Client: What surface does this minibinder cover on its target, a DUF2785 domain-containing protein?

Target: MDITALQQQLELIQQNDYTQLQHIDINELTLNMLQYIGTTDSYVRYQLIYKCFAHFIHHEFLMDDQLKLLLQTCLSDEYLYCDICSPLTDGVFTRSYTVSLIALILQFANSHYFFTEEDIEEIKNKLITYTNLEMDFRGYIENKGWAHCLAHVSDAFSEIVHNSYTTFEWYEELIHCLLNKIFIPSDLFHNNEDERIVTPLLSMLYHDFPQDELISIIYKKIKRLPQIRKRLSLNEYCILCANIKIFLRTLFFRTKDDHNLAFTARKTEKMLKELPNYY

Starting binder: MKLTKKEKKKLKKWKKKLKKMIDSGGPYQFLVQVLLDNGDDDDYDEEEIQELIDEAIDFLAEEMAKAR

A model of the two together, with the target as the first chain:
């Protein structure tokens, strides 16, 4: 099915509020939506395909076995890792919106218990590997809409944090992964990535992850700045420090008024005072 | 973790792809990630940095090679 035919079908389904589907092969429609999940037409990609997946998953139009198959397809080289070694191509839309679909499936699975612990661990490991490899940090792309990879990863990581199999050891893996991706010297994050990555970190704290452990992980990375400085141009170092400061300011602002998170707020403020304030 | 024969073939494919990507376009982003995660210390010389990069490539390639 070509994209124009899919667009027309999805528009009709939306116009009918997702009713009158008895004449539609849902499995075939799902495969067609997957084929175009990374279309550069942002209206078709988000307003039609993503929203249809969200509706079908949330309203149980797909059985557990269908969701498991859909997830395994998402984790494949053709989707999650589509063109991963060639960043700054349109493959970014397939990767980013595959991550968003994984997050939808995880959200449903967190209340409908059809994945094993081994399934969740596989999803976690694949998402961590994806995040470590992703080098396309574009937010909004003119005429193509939002790529927004790190924001979508943060959504998926939040669903892993909420999963009943997830332990503090897995939280530590997610923390390292997110911090390593935001603390980079090549791109200044300006699409609210700081707000998006703080959300799963706060979720960990509300699930009793130790505040001193989170602070220790952050501090250990920041204390390496003098060694890293030696390997970077001044401009690269300024970008890296800016990304770190933005993250710390967001973490501070999101924790400063919560009595239960006062330790995090105080330590974050202290780290901000220790960072370079002139170049 | 032990890899099957199929996974070992995928491992070799992904190691080649990852090395090419890093060599052609992205050493500083990947280098900073490696330094953030490895060692509590000290100035690494260029050989030590290359060893850490190779270890990271091996790790990522293994994760990508795991069965579907």
């Amino acid at each position: 099915m070509d994209i124009t035919a899919l667009q027309q079908q999805l528009e009709l389904i939306q116009q009918n509020d997702y009713t009158q589907l008895q004449h539609i092969d849902i499995n075939e429609l799902t495969l067609n939506m997957l084929q175009y999940i990374g279309t550069t037409d942002s209206y078709v990609r988000y307003q039609l395909i993503y929203k249809c997946f969200a509706h079908f998953i949330h309203h149980e139009f797909l059985m557990d076995d269908q969701l498991k198959l859909l997830l395994q397809t998402c984790l494949s080289d053709e989707y999650l890792y589509c063109d991963i070694c060639s960043p700054l191509t349109d493959g970014v839309f397939t990767r980013s919106y595959t991550v968003s679909l994984i997050a939808l499936i995880l959200q449903f699975a967190n209340s409908h218990y059809f994945f094993t612990e081994e399934d969740i661990e596989e999803i976690k490991n694949k998402l961590i590997t994806y995040t470590n490899l992703e080098m396309d940090f574009r937010g909004y792309i003119e005429n193509k809409g939002w790529a927004h990879c790190l924001a979508h990863v943060s959504d998926a990581f939040s669903e892993i944090v909420h999963n009943s199999y997830t332990t503090f050891e897995w939280y530590e893996e997610l923390i390292h992964c997110l911090l390593n991706k935001i603390f980079i010297p090549s791109d200044l994050f300006h699409n609210n990535e700081d707000e998006r990555i703080v959300t799963p970190l706060l979720s960990m704290l509300y699930h009793d992850f130790p505040q001193d452990e989170l602070i220790s992980i952050i501090y250990k990375k920041i204390k390496r700045l003098p060694q890293i400085r030696k390997r970077l141009s001044l401009n690269e170092y300024c970008i890296l420090c800016a990304n770190i400061k933005i993250f710390l300011r967001t973490l501070f602002f999101r924790t400063k008024d919560d009595h239960n998170l006062a330790f995090t707020a105080r330590k974050t403020e202290k780290m901000l005072k220790e960072l370079p304030n002139y170049y | 973790m032990k890899l099957t024969k199929k996974e070992k073939k995928k491992l070799k494919k992904w190691k080649k792809k990852l090395k090419k990507m890093i060599d052609s376009g992205g050493p500083y982003q990947f280098l900073v990630q490696v330094l953030l995660d490895n060692g509590d210390d000290d100035d690494y010389d260029e050989e030590e940095i290359q060893e850490l990069i190779d270890e990271a490539i091996d790790f990522l390639a293994e994760e990508m090679a795991k069965a579907r």

Consultant: It spans a largely nonpolar patch around the target's Ile84, Cys85 and Leu133, and a positively charged helical stretch from Lys221 to Arg231. All structures and binding effects here are computed, not measured, and may be mistaken.

Client: With the starting binder as the working design, what does Leu18Met do?

Consultant: It is predicted to be very harmful. Leu18, in the binder's first helix, rests against the target's Leu133, and with methionine no reliable binding mode emerges. A flexible, unbranched chain may fit that spot less snugly.

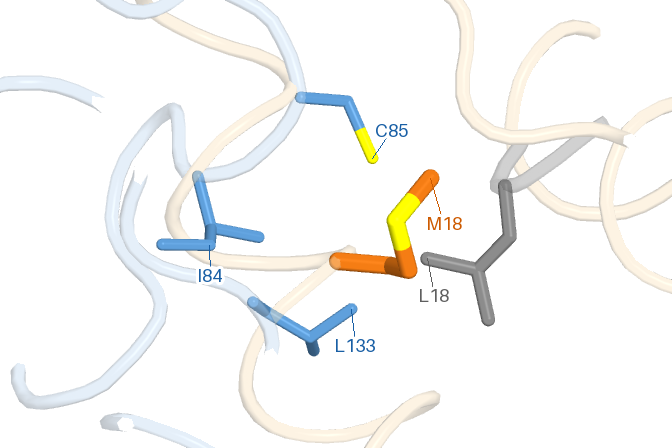
Leu18Met overlaid on the earlier pose, with the old side chain gray, the new one orange, and target residues Ile84, Cys85 and Leu133 blue. Only one of the repeated predictions is pictured each time, with dashes for its possible hydrogen bonds; the description keeps to bonds found in a majority of the models.

Client: And Phe30His?

Consultant: This mutant is expected to be a much weaker binder. Phe30, in the second helix, only grazes the target's Met135, which hardly explains why the pose becomes uncertain. Perhaps the more polar ring supports the binder's fold less well.

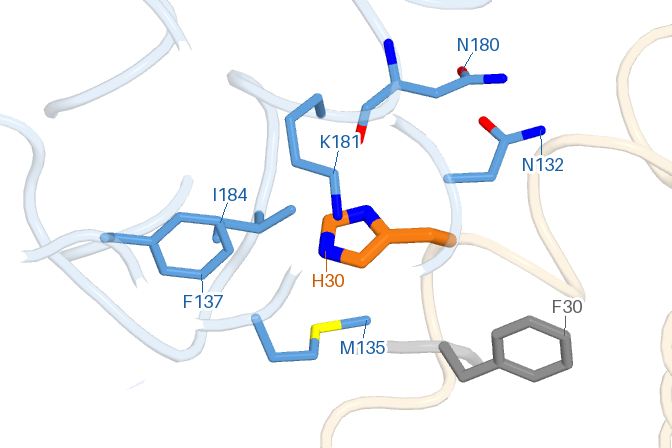
Phe30His near the target's Asn132, Met135 and Phe137.

Client: What about Met21Ser+Val32Ala?

Consultant: The predicted effect is strongly negative, with no dependable placement on the target. Met21 in the first helix lies against the target's Cys85, while Val32 in the second has no lasting contact. Both swaps remove nonpolar bulk, and either could be responsible.

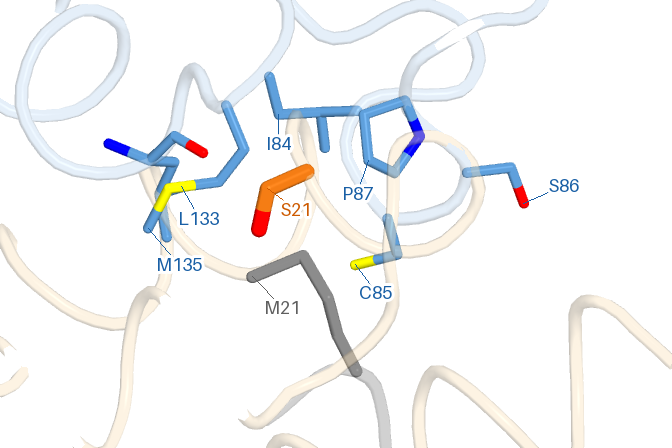
Met21Ser overlaid on the earlier pose, by the target's Cys85, Pro87 and Met135.

Client: How does Glu46Lys fare?

Consultant: It is predicted to be deleterious. Glu46, in the third helix, forms a salt bridge with the target's Arg231. Lysine would bring like charges together, which may be why the complex is no longer well defined.

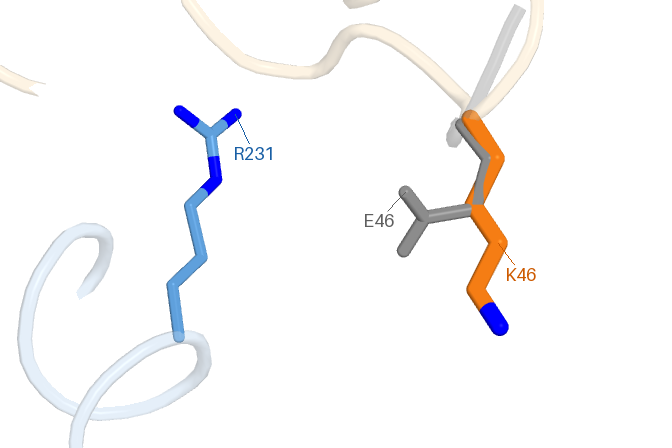
Glu46Lys and the target's Arg231.

Client: What happens with Leu35Val?

Consultant: Weaker binding is expected, and the pose is unclear. Leu35, in the second helix, has no consistent hold on the target, so lost contacts don't account for this. Valine may simply be too small here.

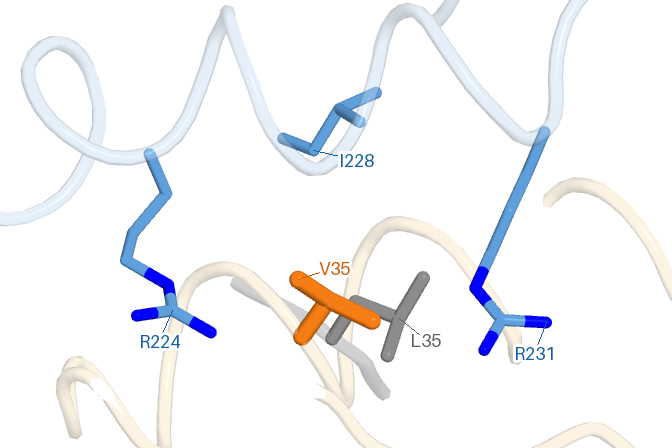
Leu35Val near the target's Arg224, Ile228 and Arg231.

Client: And Phe30Tyr+Asp40Gln?

Consultant: The pair is predicted to be highly deleterious. Tyrosine adds a hydroxyl to the ring beside the target's Met135, and glutamine removes the charge that pairs the binder's loop residue Asp40 with the target's Arg224. No convincing complex results, and the two effects can't be separated.

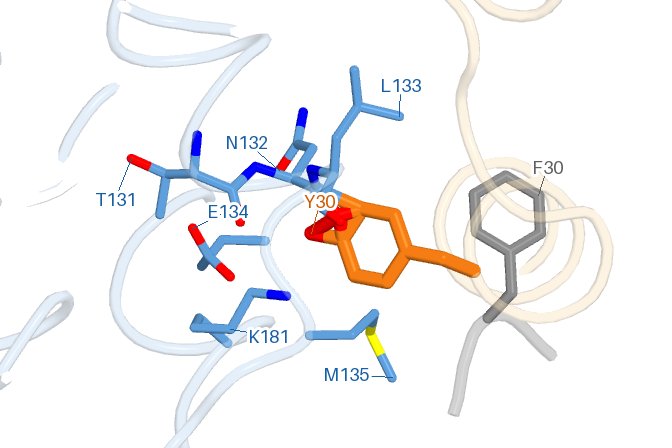
Phe30Tyr near the target's Asn132, Leu133 and Met135.

Client: What about Asp40Ala alone?

Consultant: Its predicted effect is negative. Alanine cannot keep the salt bridge to the target's Arg224, and the binder's position becomes doubtful. Both neutral replacements are consistent with a preference for an acid here.

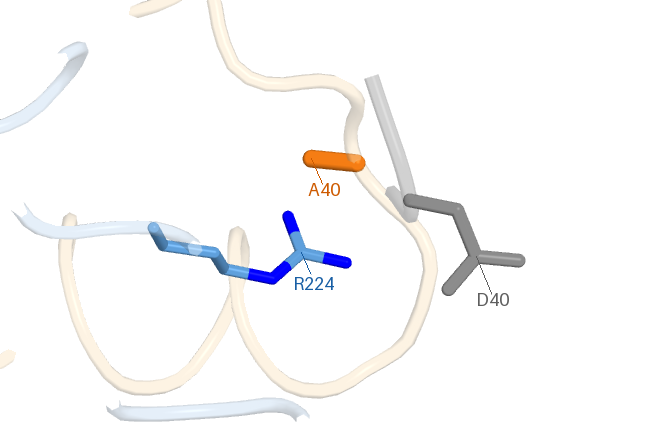
Asp40Ala overlaid on the earlier pose, beside the target's Arg224.

Client: What does Lys66Glu do?

Consultant: A far weaker binder is expected, with no clear pose. Lys66, late in the third helix, only brushes the target's Lys126. Glutamate would seem to suit that neighbor, so the contacts leave this unexplained.

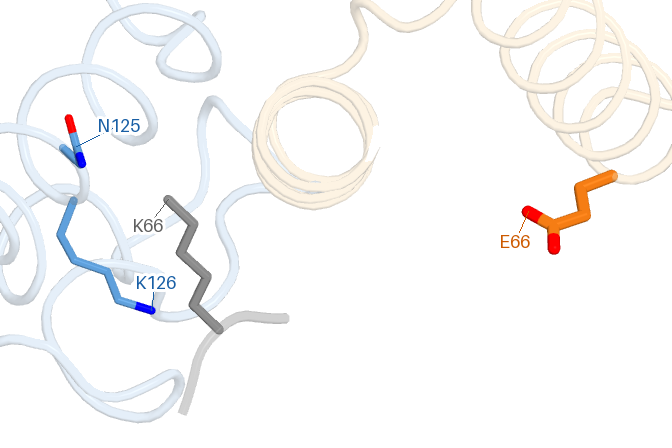
Lys66Glu overlaid on the earlier pose, near the target's Asn125 and Lys126.

Client: How about Trp14Gln+Met21Ile?

Consultant: Together they are predicted to be harmful, and the docking is uncertain. The binder's Trp14 lies across the target's Asp77 and Ile84, and Met21 meets Cys85. Losing the broad ring or methionine's reach could loosen the first helix's grip. The starting binder remains the working design.

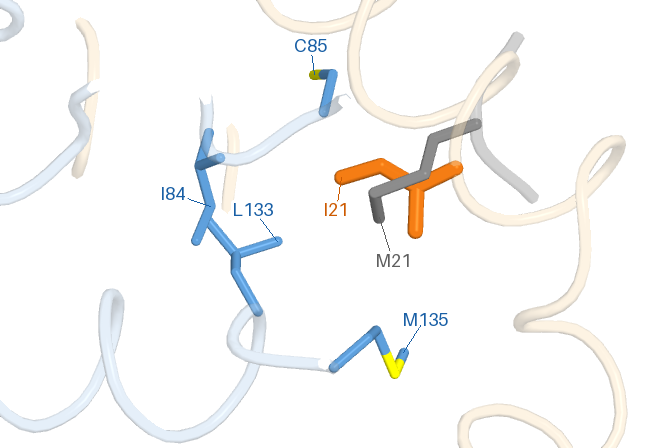
Met21Ile near the target's Ile84, Cys85 and Met135.

Client: And Leu35Ile+Asp37Asn?

Consultant: This mutant is expected to be a much stronger binder, and it becomes the working design. Unlike leucine, Ile35 nestles against the target's Arg224, Gln227 and Ile228. Asn37, also in the second helix, keeps the hydrogen bond to the target's Asn180 and trades the salt bridge with Lys221 for a hydrogen bond.

The binder's Trp14, Leu31 and Val32 gain contacts with Tyr81, Arg231 and Ile228, respectively, while its Ile49 leaves Arg231. The second helix may be seating better, though neither swap can be credited alone. Given the valine result, branching near the backbone seems insufficient by itself at position 35.

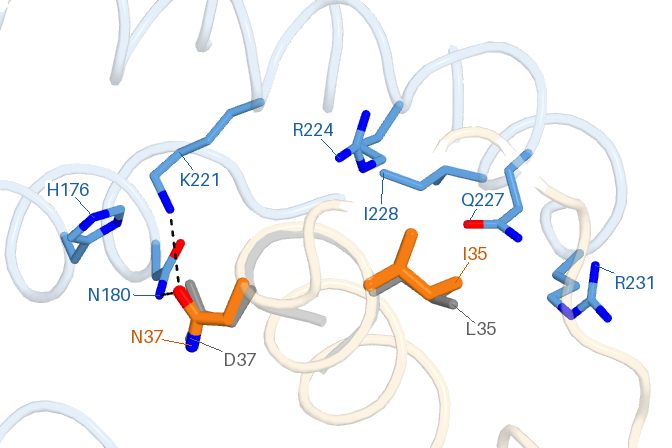
Leu35Ile+Asp37Asn among the target's Asn180, Lys221, Arg224, Gln227 and Ile228.

Client: From there, what does Gln29Met+Asp43His do?

Consultant: It is predicted to be very harmful, leaving no trustworthy pose. Gln29, in the second helix, touches the target's Met135 and Ser186 and hydrogen-bonds to the latter, while the loop's Asp43 pairs with the target's Lys230. Methionine lacks the amide and histidine the negative charge, so either loss could matter.

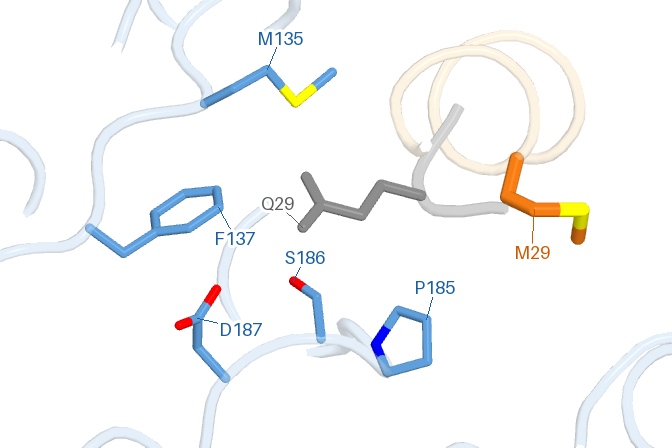
Gln29Met overlaid on the earlier pose, by the target's Met135, Phe137 and Ser186.

Client: What about Leu18Ile?

Consultant: That swap is predicted to be beneficial and joins the working design. Isoleucine still sits against the target's Leu133. The binder's Met21 now also reaches Pro87 and Met135, and Ile35 adds a backbone hydrogen bond to Arg224. Meanwhile, its Trp14 leaves Asp77 and Tyr81, and its Gln33 loses a hydrogen bond to the Asn132 backbone. Considering the methionine result too, a compact, branched side chain probably positions this helix better.

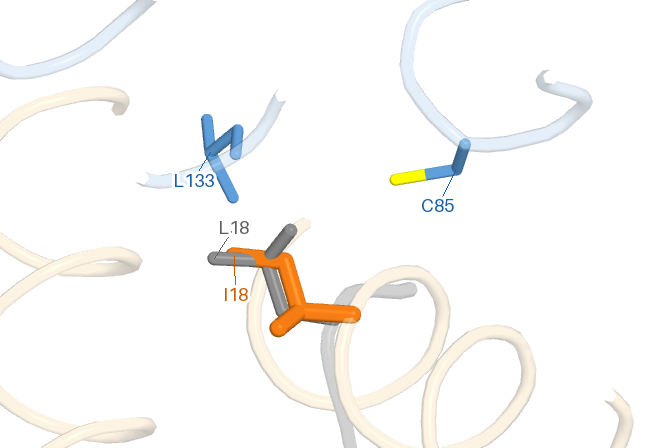
Leu18Ile beside the target's Cys85 and Leu133.

Client: And Tyr28Lys?

Consultant: The predicted effect is positive, so the working design takes this swap too. Tyr28, in the second helix, leans on the target's Leu232 and Glu236. Lysine keeps the Leu232 contact, forms a salt bridge with Glu236 and hydrogen-bonds to the Arg231 backbone, so its carbon chain and charged tip both appear useful.

The binder's Gln33 gains hydrogen bonds to Lys181 and the Asn132 backbone but stops resting on Asn180. Its Asn37 loses the bond to Lys221, and its Met64 leaves Thr129.

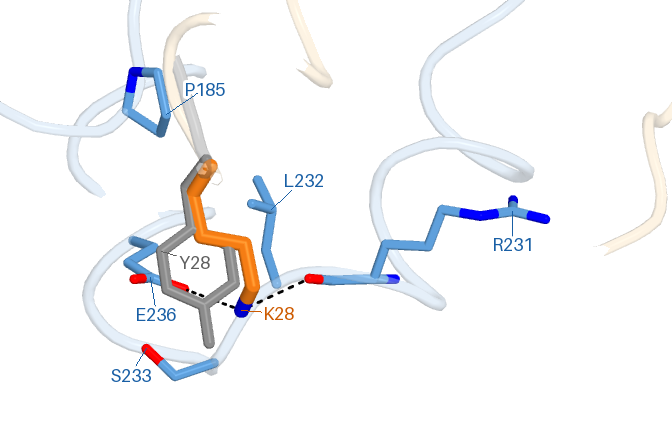
Tyr28Lys by the target's Arg231, Leu232 and Glu236.

Client: How does Met21Arg+Lys28Arg compare?

Consultant: It is expected to be a weaker binder, so neither swap is kept. Arg21 retains methionine's contacts with the target's Cys85, Pro87 and Met135, but puts a charge on a nonpolar patch. Arg28 holds none of lysine's interactions, and the binder's Gln29 slips off Met135. Positive charge alone may not suffice at position 28, although the swaps aren't isolated.

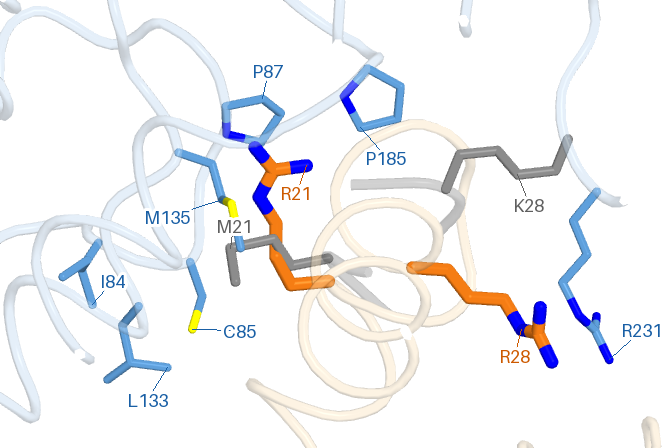
Met21Arg+Lys28Arg with the target's Cys85, Pro87, Met135 and Arg231.

Client: Which design is best overall?

Consultant: The one carrying Leu18Ile+Tyr28Lys+Leu35Ile+Asp37Asn. It is predicted to bind far more strongly than the starting binder, with a well-defined interface.

Final binder: MKLTKKEKKKLKKWKKKIKKMIDSGGPKQFLVQVILNNGDDDDYDEEEIQELIDEAIDFLAEEMAKAR

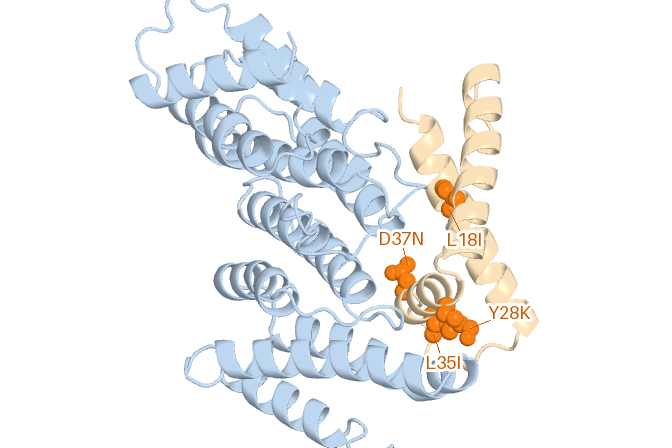
The whole final complex, with the target pale blue, the binder pale orange and side chains that differ from the start as orange spheres.

Client: So what does this target want from a binder?

Consultant: The predictions favor nonpolar side chains over the target's Ile84, Cys85, Leu133 and Met135, supplied by the binder's Trp14, Ile18, Met21 and Phe30. The binder's Val32, Ile35 and Leu36 cover a second patch around Ile228. Its Lys28 suits the target's Glu236, its Gln33 and Asn37 offer hydrogen bonds to Lys181 and Asn180, and its acids at 40, 41, 43 and 46 complement the basic helix. Support for Trp14, Met21, Val32, Ile35, Asn37 and Asp43 comes partly from paired swaps, so their individual worth is less certain.

The predictions argue against methionine at 18, valine at 35, histidine at 30, neutralizing Asp40 and reversing the charge at 46 or 66. They also suggest caution wherever a residue seems idle, since the binder's Phe30 and Lys66 are sensitive despite scant contact with the target.